# Mutating a minibinder against a DUF4468 protein

The target is a DUF4468 domain-containing protein from Ignavibacteriota.

Target sequence: MNGNKPIRRFKAGAINASVFENITMIKGVETKMYNVVVSKTYKGDDGSWKSTNSFSVFYELPKVILVLQKAYEFVVTNSSVEKEGGVATAK

Starting binder: DEEEDEDVDAELAAIVRAAGGDPRATLALVLKRSERTVADIRRRIRRLSSSSAPAEIRRKNLQSFLDIMQKLQRIMREALA

Folding the sequences together gives this model.
């Protein structure tokens, strides 16, 4: 369920890659996880925003790949951006 | 809290222009670029040696990206075959 607000969104036309941060328990410790949802949003005939996960290969898939690549770069940068003064980074 | 959307239309347009505006060539370029991303994901997974909770989460995130990228690559390869 992605009812919370995404922390970042990458757009190519109507194609979106939305990045969500979720908290889960691993061995009793609250741990942050990242999820990415790719969708196409459009305005329905009733004026409400709607979405779909169906994409054309030649017309829309290049957009899907690009926004996914951007989302990937964001997530891996966020996961390694605990750089704090001394850079005590676990690898 | 500022605008959290990033519009990448200019980057897409550059790829389309490099492909001469041809949809098939555009898909081929996108597939080629995706191979670098997949290689980077695999490299990061192999470099993770820790069993700590942060490393486990990072591995799961990387694997999820790898799985969907490989699925998309299969679709692109079949379309270009």
């Amino acid at each position: 369920m992605n009812g919370n607000k995404p922390i970042r969104r990458f757009k190519a036309g109507a194609i979106n890659a939305s990045v969500f941060e979720n908290i889960t328990m691993i061995k009793g410790v609250e741990t942050k996880m990242y999820n990415v949802v790719v969708s196409k949003t459009y305005k329905g005939d009733d004026g409400s925003w709607k979405s779909t996960n169906s994409f054309s290969v030649f017309y829309e898939l290049p957009k899907v790949i690009l926004v996914l690549q951007k989302a990937y770069e964001f997530v891996v940068t966020n996961s390694s951006v605990e750089k704090e003064g001394g850079v005590a980074t676990a690898k | 809290d500022e605008e959290e959307d990033e519009d990448v239309d200019a980057e897409l347009a550059a790829i389309v222009r490099a492909a001469g505006g041809d949809p098939r060539a555009t898909l081929a370029l996108v597939l080629k670029r995706s191979e670098r991303t997949v290689a980077d994901i695999r490299r990061r997974i192999r470099r993770l040696s820790s069993s700590s909770a942060p490393a486990e989460i990072r591995r799961k995130n990387l694997q999820s990206f790898l799985d969907i990228m490989q699925k998309l690559q299969r679709i692109m390869r079949e379309a270009l075959a």

All structures and binding effects here are computed, not measured.

## Binder helix 3 and the N-terminus

The first trial is D1E+L48R+N61K. Binder D1 grazes target K5, while L48 and N61 have no lasting contacts. This is probably a neutral change, and the parent sequence stays. K61 reaches target M33 and hydrogen-bonds to N35. E1 meets target I7 but sits near the like-charged E21, which may offset any gain.

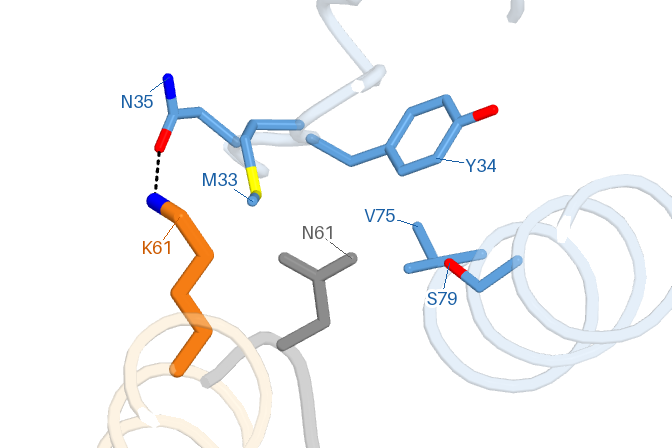
N61K beside target M33, Y34 and N35, with the old side chain gray, the new one orange and target residues blue. Only one of the repeated predictions is pictured each time, with dashes for its possible hydrogen bonds; the text follows the consensus of the predictions, so the two can differ.

D7E+N61T changes binder D7, which brushes target K11, and the idle N61. The predicted call is better, making this the parent sequence. E7 has no stable partner, T61 only grazes target Y34 and V75, and binder I15 now meets target L66. These contacts don't clearly explain the gain.

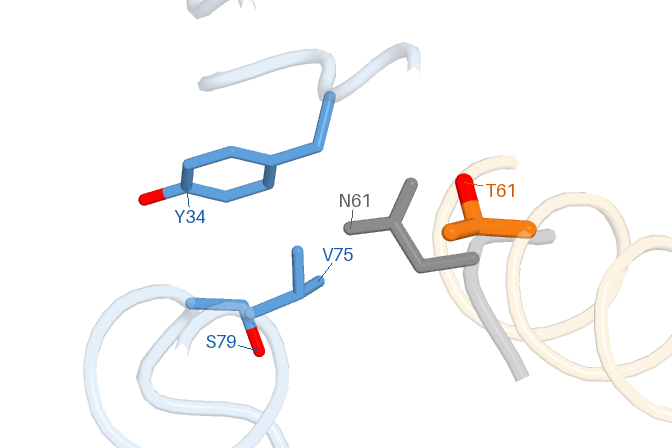
N61T near target Y34, V75 and S79.

E4D+S51D+T61F alters binder E4, salt-bridged to target R8, along with the contact-free loop residue S51 and the lightly engaged T61. Predicted recognition of the target is intact, and the parent sequence stands. D4 keeps the bridge, and F61 lies against target Y34, V36 and V75. Binder F65 loses target A71 and V75, so the two rings may compete for one surface.

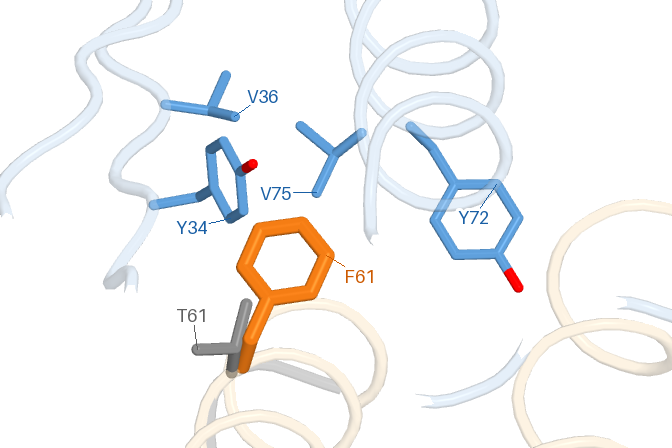
T61F with target Y34, V36, Y72 and V75.

In E3W+R58N+T61V, binder E3 starts without a partner, R58 hydrogen-bonds to the backbone of target S79, and T61 skims Y34 and V75. The variant shows essentially unchanged predicted binding and is not kept. W3 spreads over target P6 through R9, N58 loses the hydrogen bond, and V61 stays peripheral. Gains and losses may cancel.

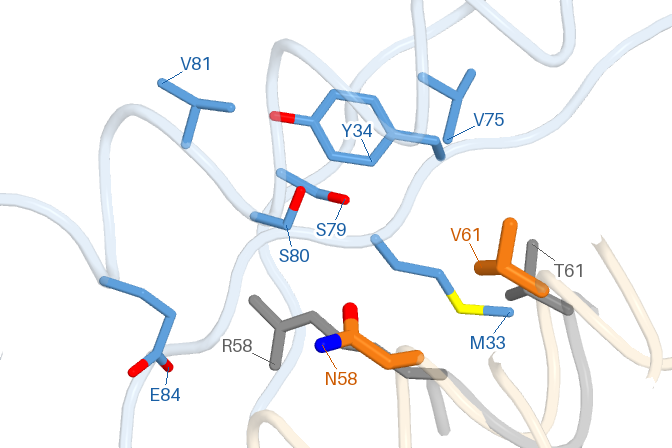
R58N+T61V near target Y34, V75 and S79.

## Binder helices 1 and 2

E4S+V8I+V30T replaces binder E4 (bridged to target R8), V8 (against A12 and K70) and V30 (against P62 and I65). The result is probably a better binder, and it becomes the parent sequence. S4 hydrogen-bonds to target R8 and touches F10, while T30 keeps valine's partners. I8 reaches target F10, L66, V67 and K70. Its extra carbon plausibly fills this largely greasy patch between strand and helix, though no mutation is tested alone.

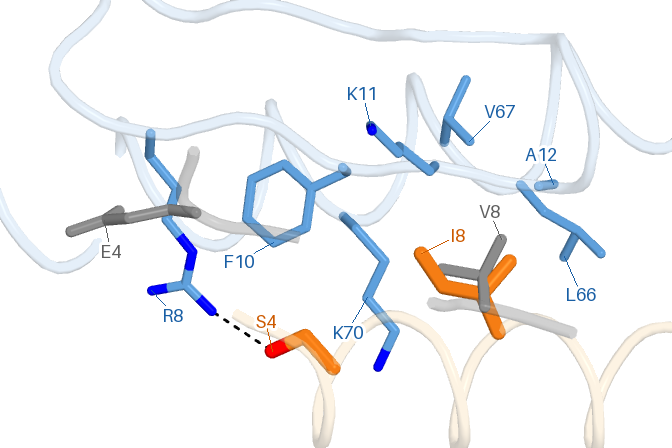
V8I+E4S among target R8, F10, L66, V67 and K70.

I8H+L12V+R58Q changes that isoleucine, binder L12 (on target K63 and L66) and R58 (bonded to target S79). The computed verdict is no real difference, so the parent sequence stays. H8 gives up target L66 and V67 but has a backbone hydrogen bond to K11. V12 keeps leucine's partners, and Q58 touches target V81. New links from binder S4 and D5 to target R9 may compensate for the lost packing.

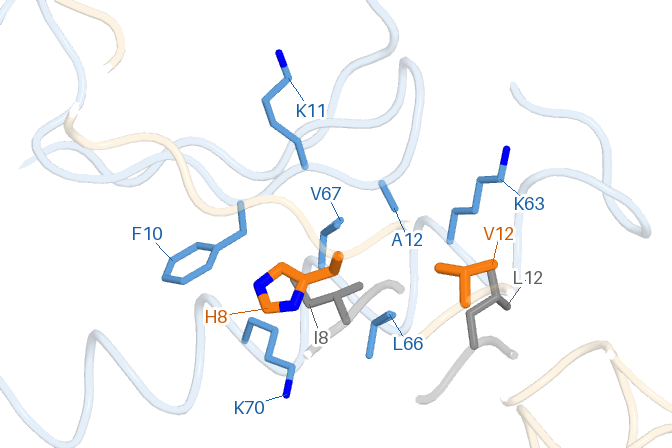
I8H+L12V with target F10, K11, K63, L66 and K70.

L12S+T30W+T37Y involves binder L12 (on target K63 and L66), T30 (on P62 and I65) and T37, which hydrogen-bonds to target Q69 and touches Y72. Predicted recognition is far poorer, and the variant is dropped. S12 hardly reaches its partners, W30 adds target L66, and Y37 keeps Q69 but loses Y72. Two large rings may crowd the target helix while serine removes hydrophobic cover, but the blame can't be divided.

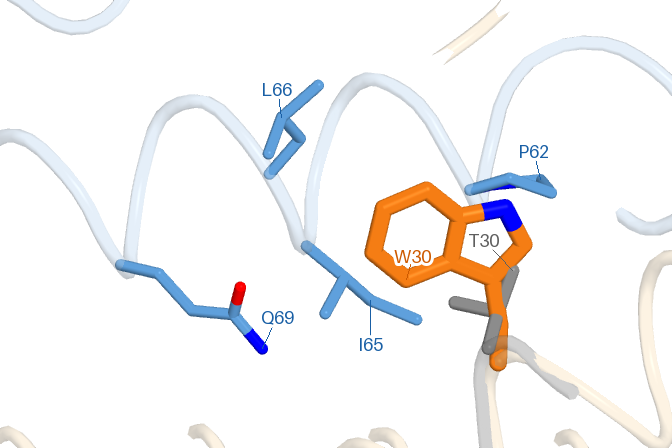
T30W against target P62, I65, L66 and Q69.

In E7P+I8M+L12V, the parent's E7 by now forms a salt bridge with target K70, I8 fills the patch by F10, and L12 covers K63 and L66. The variant shows poorer predicted binding and is set aside. M8 and V12 retain the old partners, but P7 loses the bridge, and binder D1 and S4 release target R8. L12V also appeared in a neutral trial, so suspicion falls on the other two mutations, especially proline, which can distort a helix.

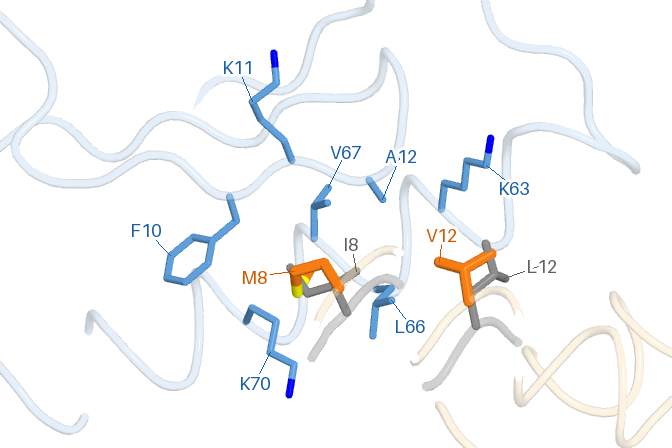
I8M+L12V with target F10, K63, L66, V67 and K70.

## Along the target helix

S4E+E11Q+L72V changes binder S4 (at target R8 and F10), E11 (on L66) and L72 (on I65). It is probably neutral, leaving the parent sequence in place. E4 restores the salt bridge to target R8, Q11 still meets L66, and V72 touches L61, V64 and I65. Each replacement seems able to do a similar job.

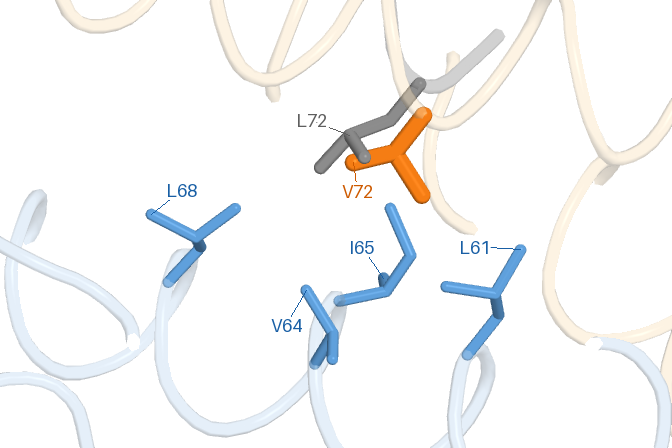
L72V beside target L61, V64 and I65.

D5E+T61P+F65V alters binder D5, which hydrogen-bonds to the backbone of target K11, T61 beside target Y34, and F65, which spans target V36, L68, A71, Y72 and V75. The prediction is little difference, and nothing carries forward. E5 loses the hydrogen bond, P61 rests on Y34, and V65 retains only V36 and L68. Binder L62 picks up target Y72, perhaps covering for the missing ring.

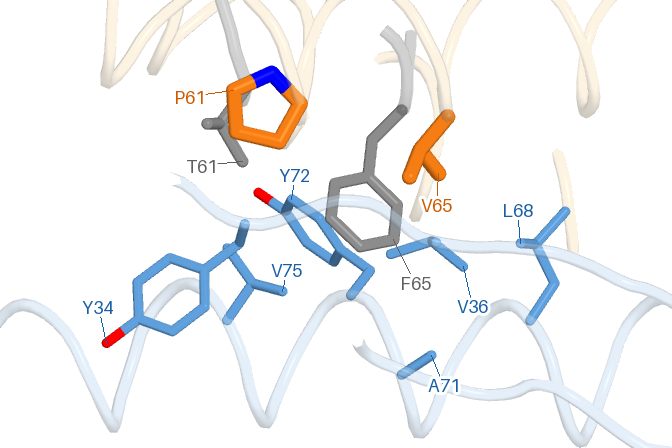
F65V+T61P among target Y34, V36, L68 and Y72.

E11D+I41K+F65M replaces binder E11 (on target L66), I41 (on Y72) and the broadly packed F65. Modelled recognition holds about level, so the parent sequence remains. D11 nearly loses L66, while K41 keeps Y72 and forms a salt bridge with target E73. M65 covers target V36, A71 and Y72, and binder L62 again moves in. This site apparently accepts several hydrophobic shapes.

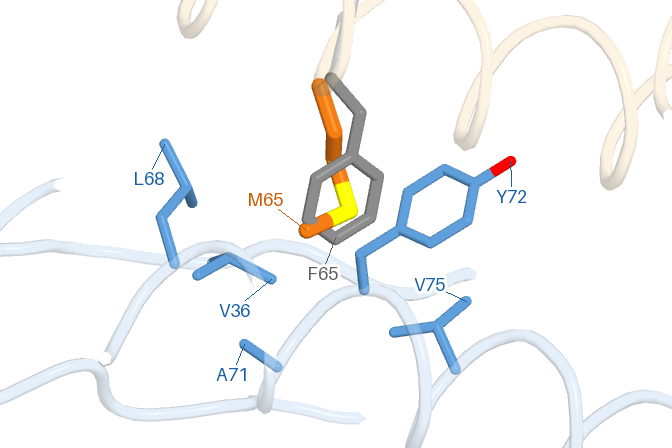
F65M with target V36, L68, A71, Y72 and V75.

M69F changes a binder methionine lying on target I65 and L68. The variant shows about the same predicted binding and is not adopted. F69 keeps both partners and adds target Q69, suggesting that the ring fits but offers little over methionine.

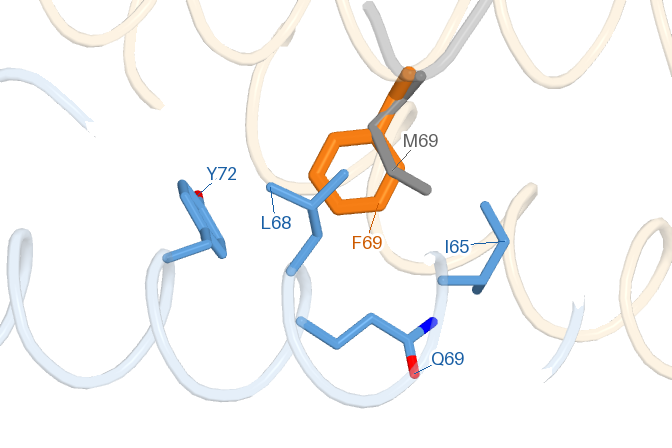
M69F against target I65, L68 and Q69.

## The target strands around I26 and M33

A53D puts a charge on binder A53, which touches target I26. This is probably another neutral change, and the parent sequence is retained. D53 keeps I26 and forms a salt bridge with target K27. An exposed ion pair may only repay the cost of displacing water.

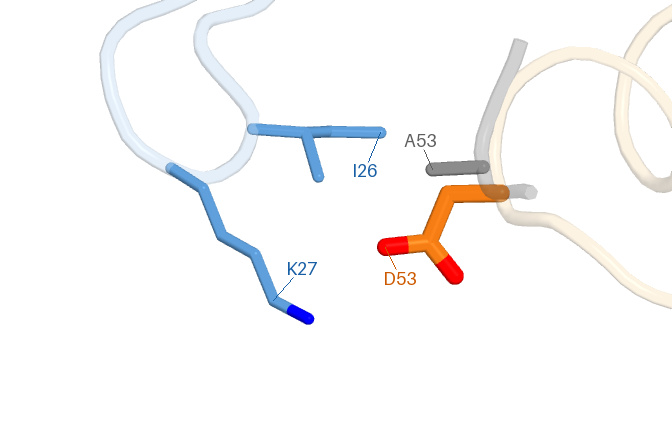
A53D beside target I26 and K27.

I57A trims a binder isoleucine that contacts target I26, T31 and M33. The predicted call is better, and this becomes the parent sequence. A57 touches only M33, but its neighbors engage: binder S51 makes a backbone hydrogen bond with target K27, A53 reaches V29, and K60 meets M33. This lone mutation earns the credit, probably because removing bulk lets the surfaces settle closer.

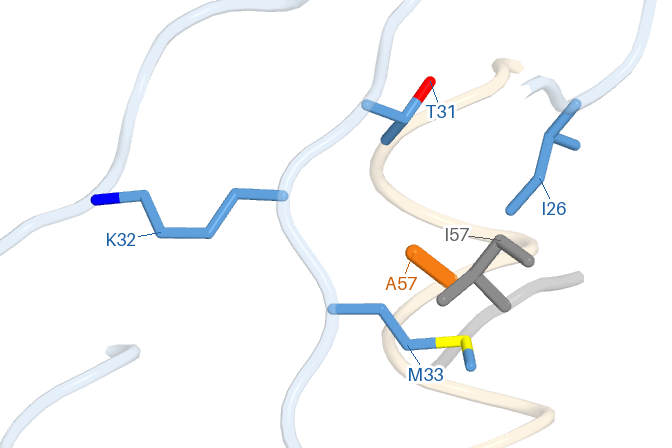
I57A with target I26, T31 and M33.

## The surface around target I65

D9S+E11D+T30I changes binder D9 (grazing target A12), E11 (on L66) and T30 (on P62 and I65). Predicted recognition is much the same, and the parent sequence stays. S9 has no firm contact, and D11 slips back from target L66 as I30 reaches it, possibly an even trade.

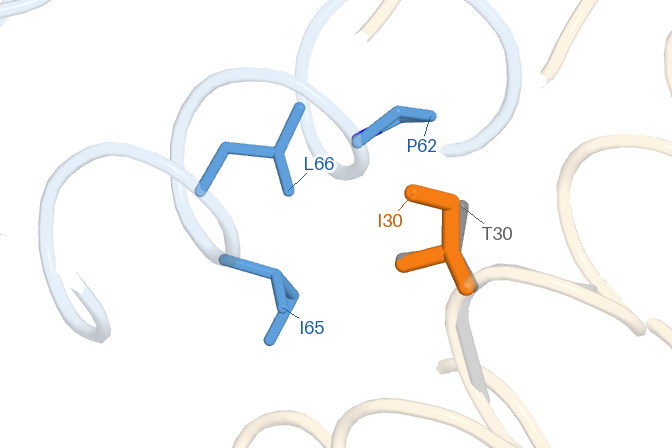
T30I against target P62, I65 and L66.

S51D+M69F revisits binder S51, now bonded to target K27, and M69, on target I65 and L68. The variant shows no appreciable change in predicted binding and is not kept. D51 preserves the bond, as expected for one made through the backbone, and F69 again adds target Q69 without evident benefit.

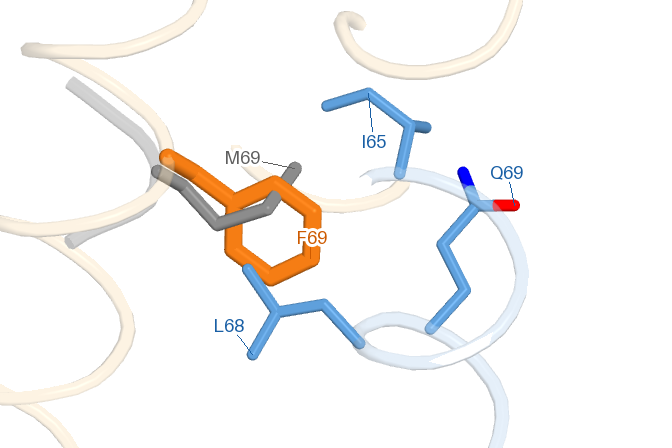
M69F with target I65, L68 and Q69.

## What this target wants

The best design carries E4S+D7E+V8I+V30T+I57A+N61T. It is predicted to bind far better than the start, with a confidently modelled interface.

Final binder: DEESDEEIDAELAAIVRAAGGDPRATLALTLKRSERTVADIRRRIRRLSSSSAPAEARRKTLQSFLDIMQKLQRIMREALA

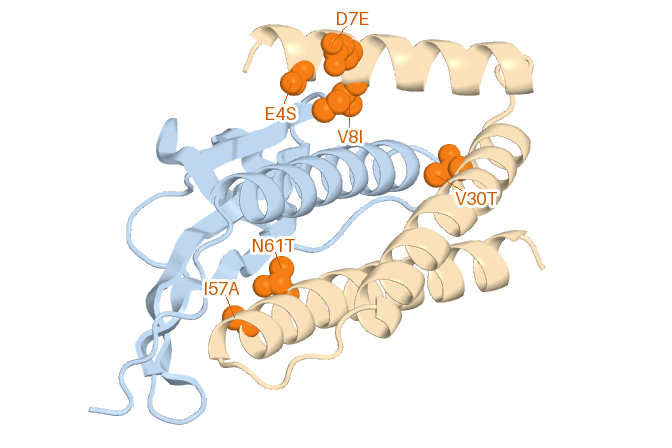
The final complex, with the target pale blue, the binder pale orange and side chains that differ from the start as orange spheres.

The predictions favor hydrophobic cover along the target helix from L61 to V76. Binder I8, L12 and I15 gather around target L66, while M69, L72 and M76 cover I65. Binder F65 spans target V36, L68 and Y72, though valine and methionine are tolerated in combination with other mutations. Binder L27 and A79 meet target F58.

Modest, branched side chains suit binder position 30, and alanine beats isoleucine at 57. Position 61 is permissive. Polar support comes from binder S4 at target R8, E7 at K70, T37 at Q69, and D40 and R44 at Y72.

The models argue against pairing large aromatics at binder positions 30 and 37 with serine at 12, and suggest caution with proline at 7. Extra contacts or salt bridges alone are no guarantee of a predicted gain, and the one single mutation that helps makes a side chain smaller.